The target was phosphoribosyl-AMP cyclohydrolase from Chlorobaculum parvum.

Target sequence: MSENQDTQKSFLETVKFDDRGLVPAIVQDHETGKVLMMAWMNLESLKMTLEKKKACYWSRSRNKLWLKGESSGNMQDVHDIMIDCDGDTLLLKVSQKGGACHVGYHSCFYRKTTDGEQMEICDTLMFDPEEVYGKKS

Starting minibinder: GFSSEEELDEYFKKKLKKAAKKMALEIKEKGLSFEEEKKEFYILMAQLSDFYLKNDPDFLIDNTHEFFDELFEFGIAEMKKFLEELNQ

The two are predicted to dock like this:
């Protein structure tokens, strides 16, 4: 899609990166509309995402490209990249394999509170822990 | 305790390598699938992140989701590496 000969400002020229060279990205399931996670992108990770159609983020903790699910296969196929009205936030519409969360939930937003005191689980594990526990016990 | 994010990373990677070797052996010797062992890593990751939250009062890791996601990917990569070695 970046093949469109720059008739106006390109998408990449519209993105406002912060003083660290980063832009926040909200990641949403394309089919259900469920918010899966939030991450950060720099110019290189955004270019890689556009090229591969796979979500690639910037890891702030490790200072490197973070191709989501590269080893596990829990990858995120990117359908659309949307930008907010100020150009400083991205919304990625994805089809995700497996869970976004390192503990196995479909979304990183798997806990909620209503009263600010107690939290409850509000998402589903992408595996059956009883099957895993029974296999090892 | 731990004095740096790098020290925590080394500690967690050591635990993940040990688990990866065990899981690769289970795939090879018991015929368990890669997807079944990947589920085991989720359980391990929950234990490691819980350990971190209970034992690191200074919150040495700034961006825990990024940190632990890459640890999960590291463990899976190690399991694949050990499985390849067992198949030589």
């Amino acid at each position: 899609m970046s093949e469109n000969q720059d008739t106006q400002k390109s998408f990449l020229e519209t993105v406002k990166f912060d003083d660290r060279g980063l832009v926040p990205a909200i990641v949403q399931d394309h089919e259900t509309g469920k918010v899966l996670m939030m991450a950060w992108m720099n110019l290189e990770s955004l270019k890689m995402t556009l090229e591969k159609k796979k979500a690639c983020y910037w890891s702030r903790s490790r200072n490197k490209l973070w191709l989501k699910g590269e080893s596990s296969g829990n990858m995120q196929d990117v359908h659309d990249i949307m930008i907010d009205c100020d150009g400083d936030t991205l919304l990625l519409k994805v089809s995700q394999k497996g869970g976004a969360c390192h503990v196995g939930y479909h979304s990183c937003f798997y806990r909620k509170t209503t009263d600010g005191e107690q939290m409850e689980i509000c998402d589903t594990l992408m595996f059956d822990p009883e099957e895993v526990y029974g296999k090892k016990s | 305790g731990f004095s740096s994010e790098e020290e925590l990373d080394e500690y967690f990677k050591k635990k993940l390598k040990k688990a990866a070797k065990k899981m690769a052996l289970e795939i090879k010797e018991k015929g368990l699938s890669f997807e079944e062992e990947k589920k085991e890593f989720y359980i391990l990751m929950a234990q490691l992140s819980d350990f971190y939250l209970k034992n690191d009062p200074d919150f040495l890791i700034d961006n825990t989701h990024e940190f632990f996601d890459e640890l999960f990917e590291f463990g899976i990569a190690e399991m694949k590496k050990f499985l390849e070695e067992l198949n030589q």

Every structure and outcome here came from computation, and none was measured.

## Variant 1

We began with binder lysine 39 to methionine, and predicted affinity held steady. On helix 2, the lysine had rested against target Phe127 and Val132. Methionine kept only Phe127, so the charge seemed dispensable. The starting design remained the current lead.

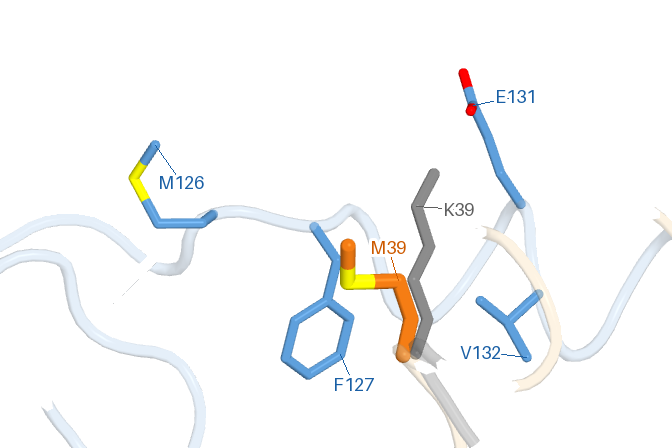
Lysine 39 to methionine near target Phe127 and Val132, with the old side chain gray, the new orange and target residues blue. Only one of the repeated predictions is pictured each time, with dashes for its possible hydrogen bonds; only those that persist from model to model count as bonds in the text.

## Variant 2

Binder glutamate 26 to glutamine left predicted binding unchanged. This helix 1 position had no steady partner, and glutamine only grazed target Lys136, so probably little was at stake. The swap was dropped.

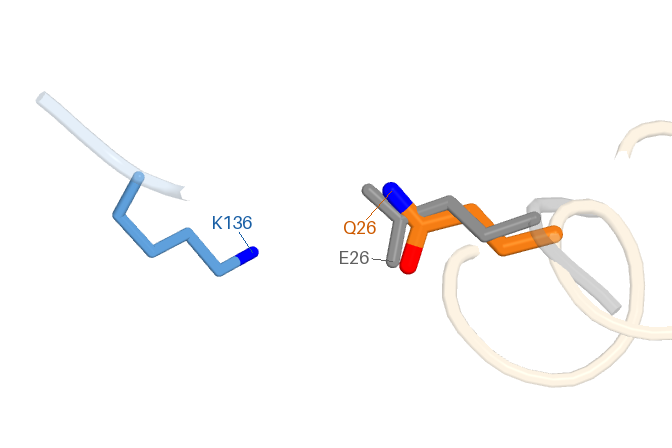
Glutamate 26 to glutamine, beside target Lys136.

## Variant 3

Next came binder glutamate 40 to isoleucine, methionine 45 to phenylalanine and alanine 77 to leucine. Predicted affinity stayed level, and none was kept. Isoleucine met target Val132 and Lys136, as glutamate had. Phenylalanine merely brushed target His102, where methionine had nestled, and position 77 still hardly reached target Ser71.

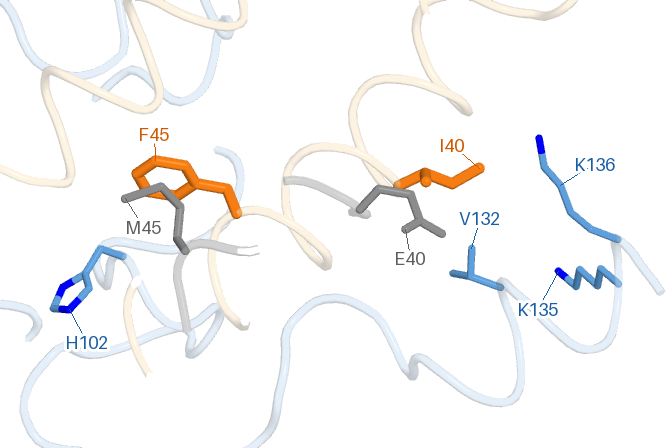
Glutamate 40 to isoleucine and methionine 45 to phenylalanine, with target His102, Val132 and Lys136.

## Variant 4

With lysine 22 to glutamate, glutamate 37 to tyrosine and glutamate 66 to tyrosine, the binder was predicted to bind worse. It could not be placed reliably and was discarded. Binder Glu37 had paired with target Lys135, while Glu66, on helix 3, had paired with target Arg60 and hydrogen-bonded to that loop's backbone. Losing those acids may have mattered.

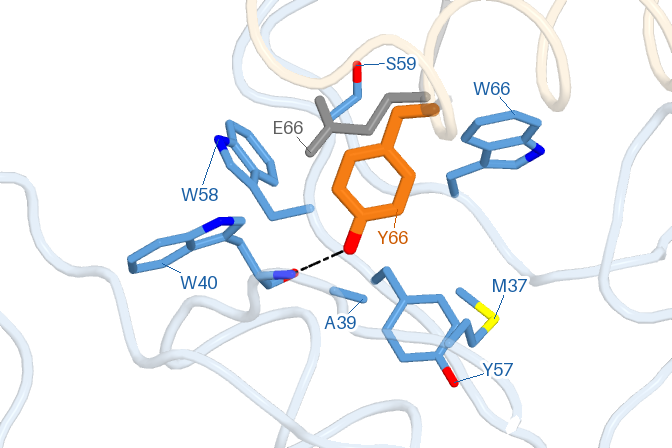
Glutamate 66 to tyrosine, near target Trp58, Ser59 and Trp66.

## Variant 5

Binder glutamate 36 to aspartate brought neither a predicted gain nor a loss. The shorter acid, on helix 2, formed a salt bridge with target Lys135, which glutamate had only skimmed. Some packing disappeared elsewhere, perhaps offsetting it. The current lead stood.

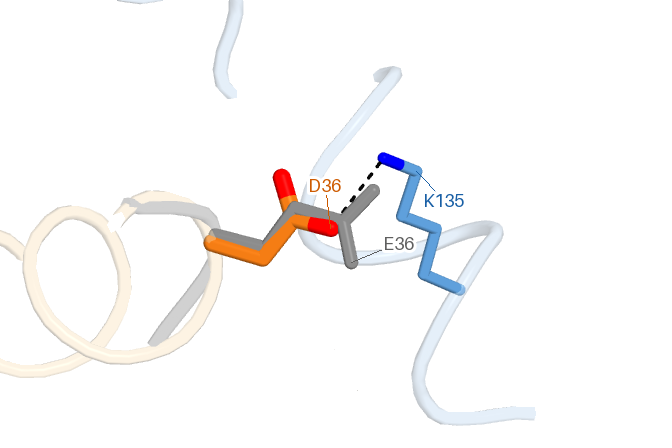
Glutamate 36 to aspartate, beside target Lys135.

## Variant 6

On helix 3, binder aspartate 69 to phenylalanine lowered predicted affinity. Aspartate had offered a hydrogen bond to target Trp66 and a salt bridge to target Lys68. The ring lay against both and reached target His102, but packing apparently could not replace those polar bonds. Aspartate stayed.

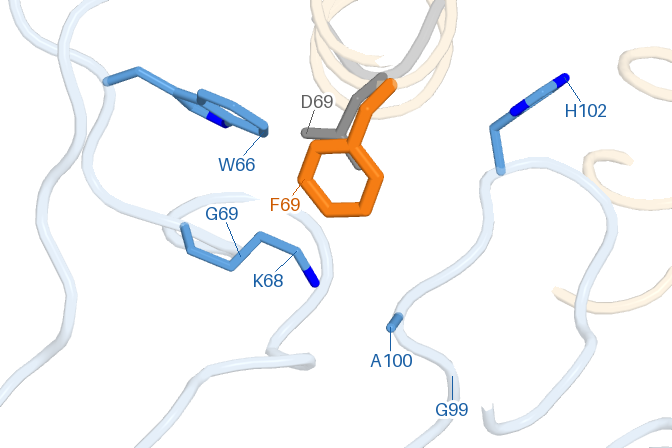
Aspartate 69 to phenylalanine, among target Trp66, Lys68 and His102.

## Variant 7

Binder alanine 46 to tryptophan, phenylalanine 67 to methionine and phenylalanine 72 to threonine produced a large predicted loss and were rejected. The original residues had touched target Val103, Arg62 and Ser72, respectively. Tryptophan may have overfilled alanine's space, but no dependable complex emerged, and no swap was tested alone.

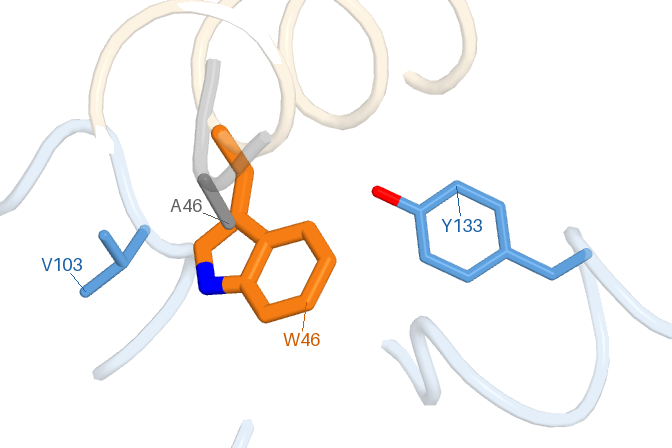
Alanine 46 to tryptophan, near target Val103 and Tyr133.

## Variant 8

With binder glutamate 40 to lysine, predicted affinity rose slightly. This helix 2 position kept target Val132 and traded Lys136 for Tyr133, while binder Ser49 gained a hydrogen bond to target His102. Lysine's long hydrocarbon stem may have suited the valine and aromatic ring. This became the current lead.

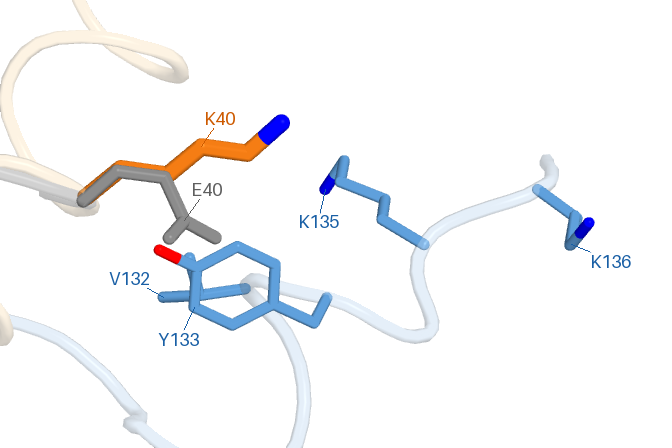
Glutamate 40 to lysine, with target Val132, Tyr133 and Lys136.

## Variant 9

In a binder loop, asparagine 63 to threonine was predicted to bind about equally well. Threonine stayed against target Arg60 without asparagine's hydrogen bond, suggesting that the bond was not essential. The swap went no further.

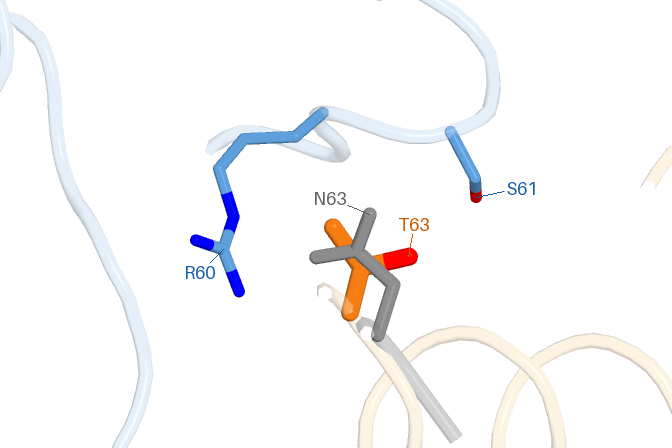
Asparagine 63 to threonine, beside target Arg60 and Ser61.

## Variant 10

Phenylalanine 34 to leucine, asparagine 63 to glutamate and isoleucine 76 to threonine made the binder less likely to bind, by the model. Glutamate gained a salt bridge to target Arg60, but leucine lost phenylalanine's faint touch on target Ser71 and Ser72, and threonine let go of Ser71. Binder Glu66 also lost some packing. Those losses may have outweighed the bridge, and nothing was kept.

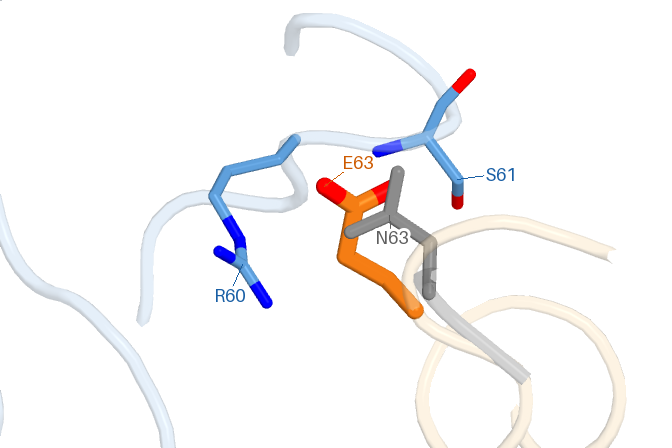
Asparagine 63 to glutamate, beside target Arg60 and Ser61.

## Variant 11

Binder aspartate 9 to glutamate, aspartate 62 to glutamate and glutamate 70 to glutamine gave a slight predicted gain. Position 9 kept its salt bridge to target Arg62, and binder position 62 still lacked a steady partner. On helix 3, glutamine exchanged a salt bridge to target Arg62 for hydrogen bonds to it and target Ser59. No single swap could be credited, and all three entered the current lead.

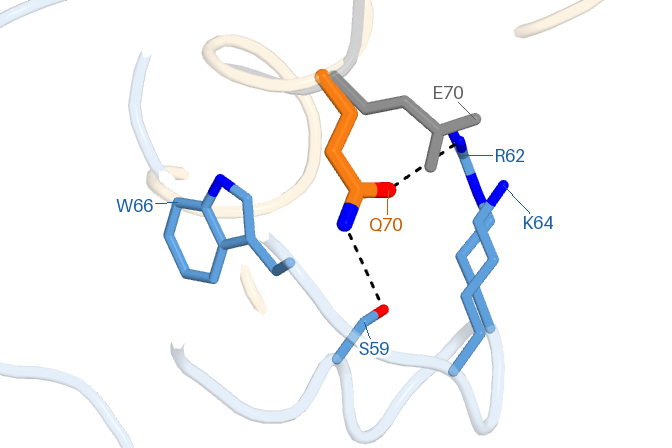
Glutamate 70 to glutamine, near target Ser59 and Arg62.

## Variant 12

After binder methionine 45 to histidine, phenylalanine 72 to glutamate and lysine 80 to threonine, predicted affinity fell sharply. Methionine had leaned on target His102 and phenylalanine on target Ser72, while lysine had hydrogen-bonded to the target's Ser71 backbone. Making hydrophobic positions polar may have hurt, though the new arrangement was too uncertain to read. The current lead held.

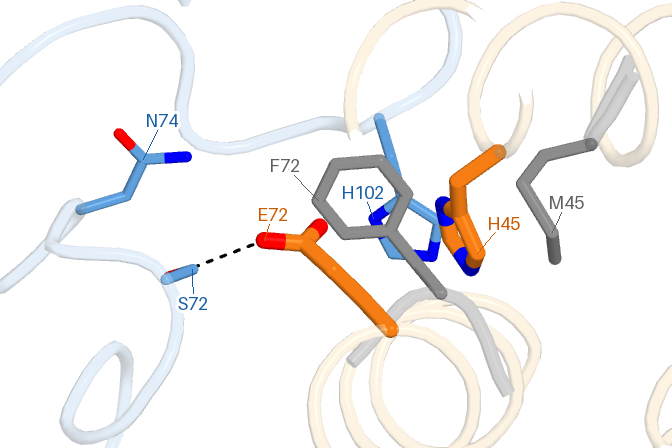
Phenylalanine 72 to glutamate and methionine 45 to histidine, with target Ser72, Asn74 and His102.

## Variant 13

Carrying isoleucine 43 to leucine, glutamate 66 to serine and aspartate 69 to glycine, the binder was predicted to bind far worse. It found no convincing placement and was set aside. Isoleucine had sat against target Phe127, Val132 and Tyr133, and the acids had bonded to the target between Ser59 and Lys68. Removing both acids was a plausible cause, and glycine can also destabilize a helix.

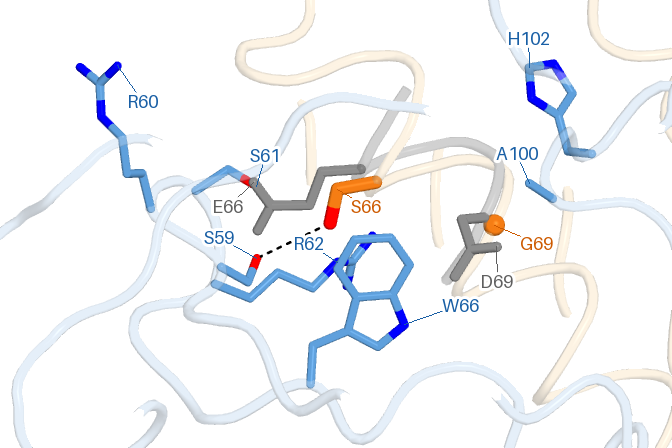
Glutamate 66 to serine and aspartate 69 to glycine, near target Ser59, Arg60, Ser61 and Trp66.

## Variant 14

For binder aspartate 69 to serine alone, predicted affinity was lower. Serine still touched target Trp66 but lost the hydrogen bond to it and the salt bridge to target Lys68. As with phenylalanine, the missing carboxylate seemed responsible, and aspartate was retained.

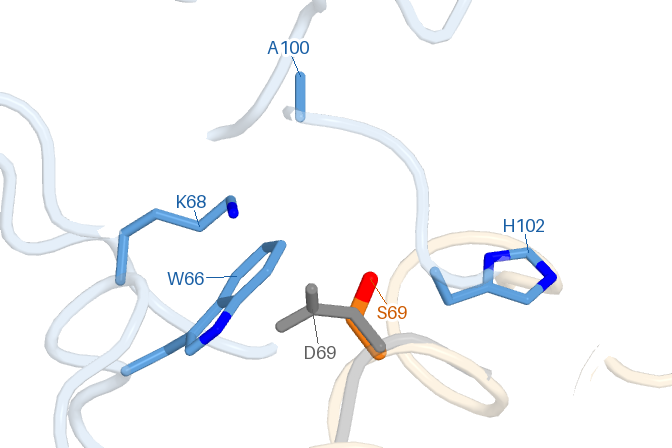
Aspartate 69 to serine, with target Trp66 and Lys68.

## Variant 15

Binder phenylalanine 34 to histidine, tyrosine 42 to asparagine and glutamine 70 to glycine brought a predicted loss and were not adopted. Tyrosine had hydrogen-bonded to target Asn74 and covered target His102, Val103, Gly104 and Phe127. Asparagine kept only Phe127 and bonded to the His102 backbone. Neither histidine nor glycine held steady contact, so the cost may have been shared.

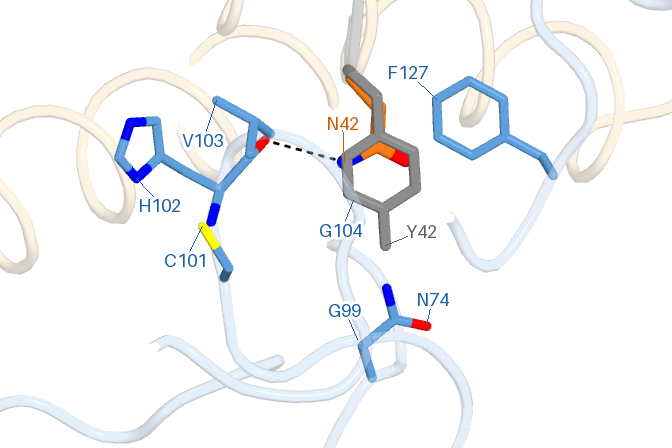
Tyrosine 42 to asparagine, among target Asn74, His102, Val103 and Phe127.

## Variant 16

On helix 2, binder serine 49 to aspartate raised predicted affinity. By now serine scarcely reached target His102, whereas aspartate hydrogen-bonded to it, and binder Phe34 settled against target Ser72. The carboxylate's longer reach probably made it a better partner for the histidine ring. This became the current lead.

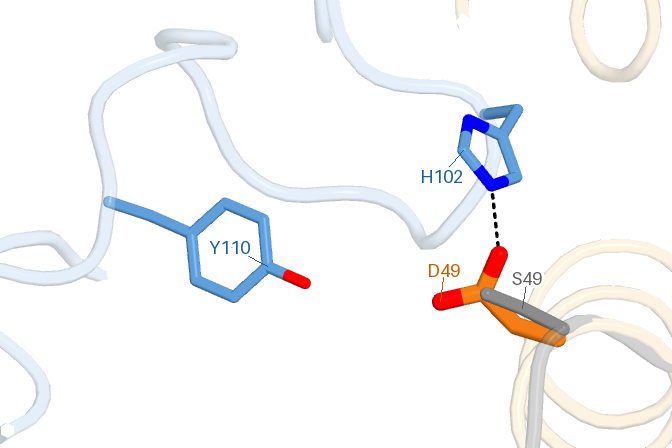
Serine 49 to aspartate, beside target His102 and Tyr110.

## Variant 17

Binder methionine 23 to phenylalanine, asparagine 63 to aspartate and aspartate 69 to serine came together, and predicted affinity fell. Phenylalanine grazed target Tyr133, and the new aspartate formed a salt bridge with target Arg60. Serine again gave up the bonds to target Trp66 and Lys68, a likely contributor given its effect alone. None was carried forward.

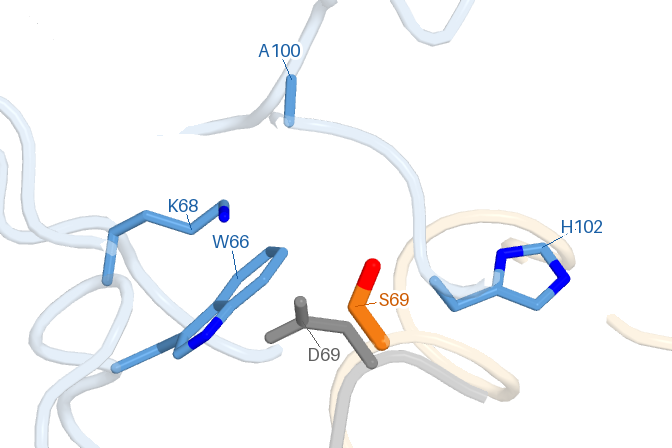
Aspartate 69 to serine, near target Trp66, Lys68 and His102.

## What the predictions favored

The best design was variant 16, which differed from the start at Glu9, Lys40, Asp49, Glu62 and Gln70. Its predicted affinity was far higher than the starting design's, with moderate confidence in the modelled interface.

Final sequence: GFSSEEELEEYFKKKLKKAAKKMALEIKEKGLSFEEEKKKFYILMAQLDDFYLKNDPDFLIENTHEFFDQLFEFGIAEMKKFLEELNQ

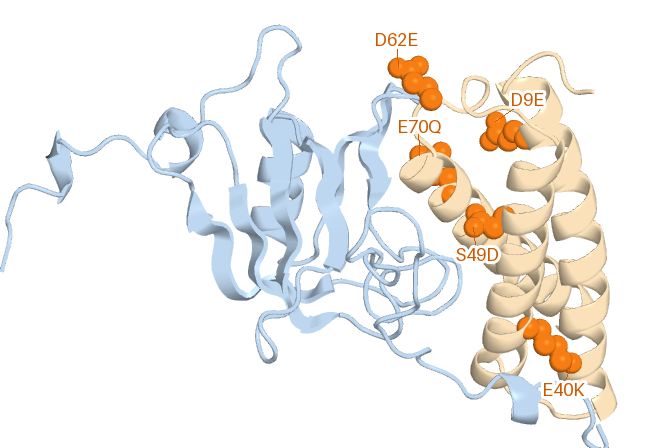
The final complex, with the target pale blue, the binder pale orange and side chains that differ from the start as orange spheres.

So what did this target ask of a binder? On helix 3, the predictions favored polar partners for the target's side chains and backbone. The clearest case was binder Asp69, facing target Trp66 and Lys68. Binder Glu66 and Gln70 bonded to the target from Ser59 to Arg62, though both were changed only in combinations.

On helix 2, the predictions favored aspartate at 49 for target His102 and, slightly, lysine at 40 against target Val132 and Tyr133. Combined swaps suggested keeping the binder's aromatic Tyr42, small Ala46 and hydrophobic Met45 and Phe72.

The predictions argued against removing the acid at binder position 69 and, less directly, against losing Glu66, crowding position 46 or making the packing residues polar. New salt bridges from binder positions 36 and 63 came with no overall predicted gain.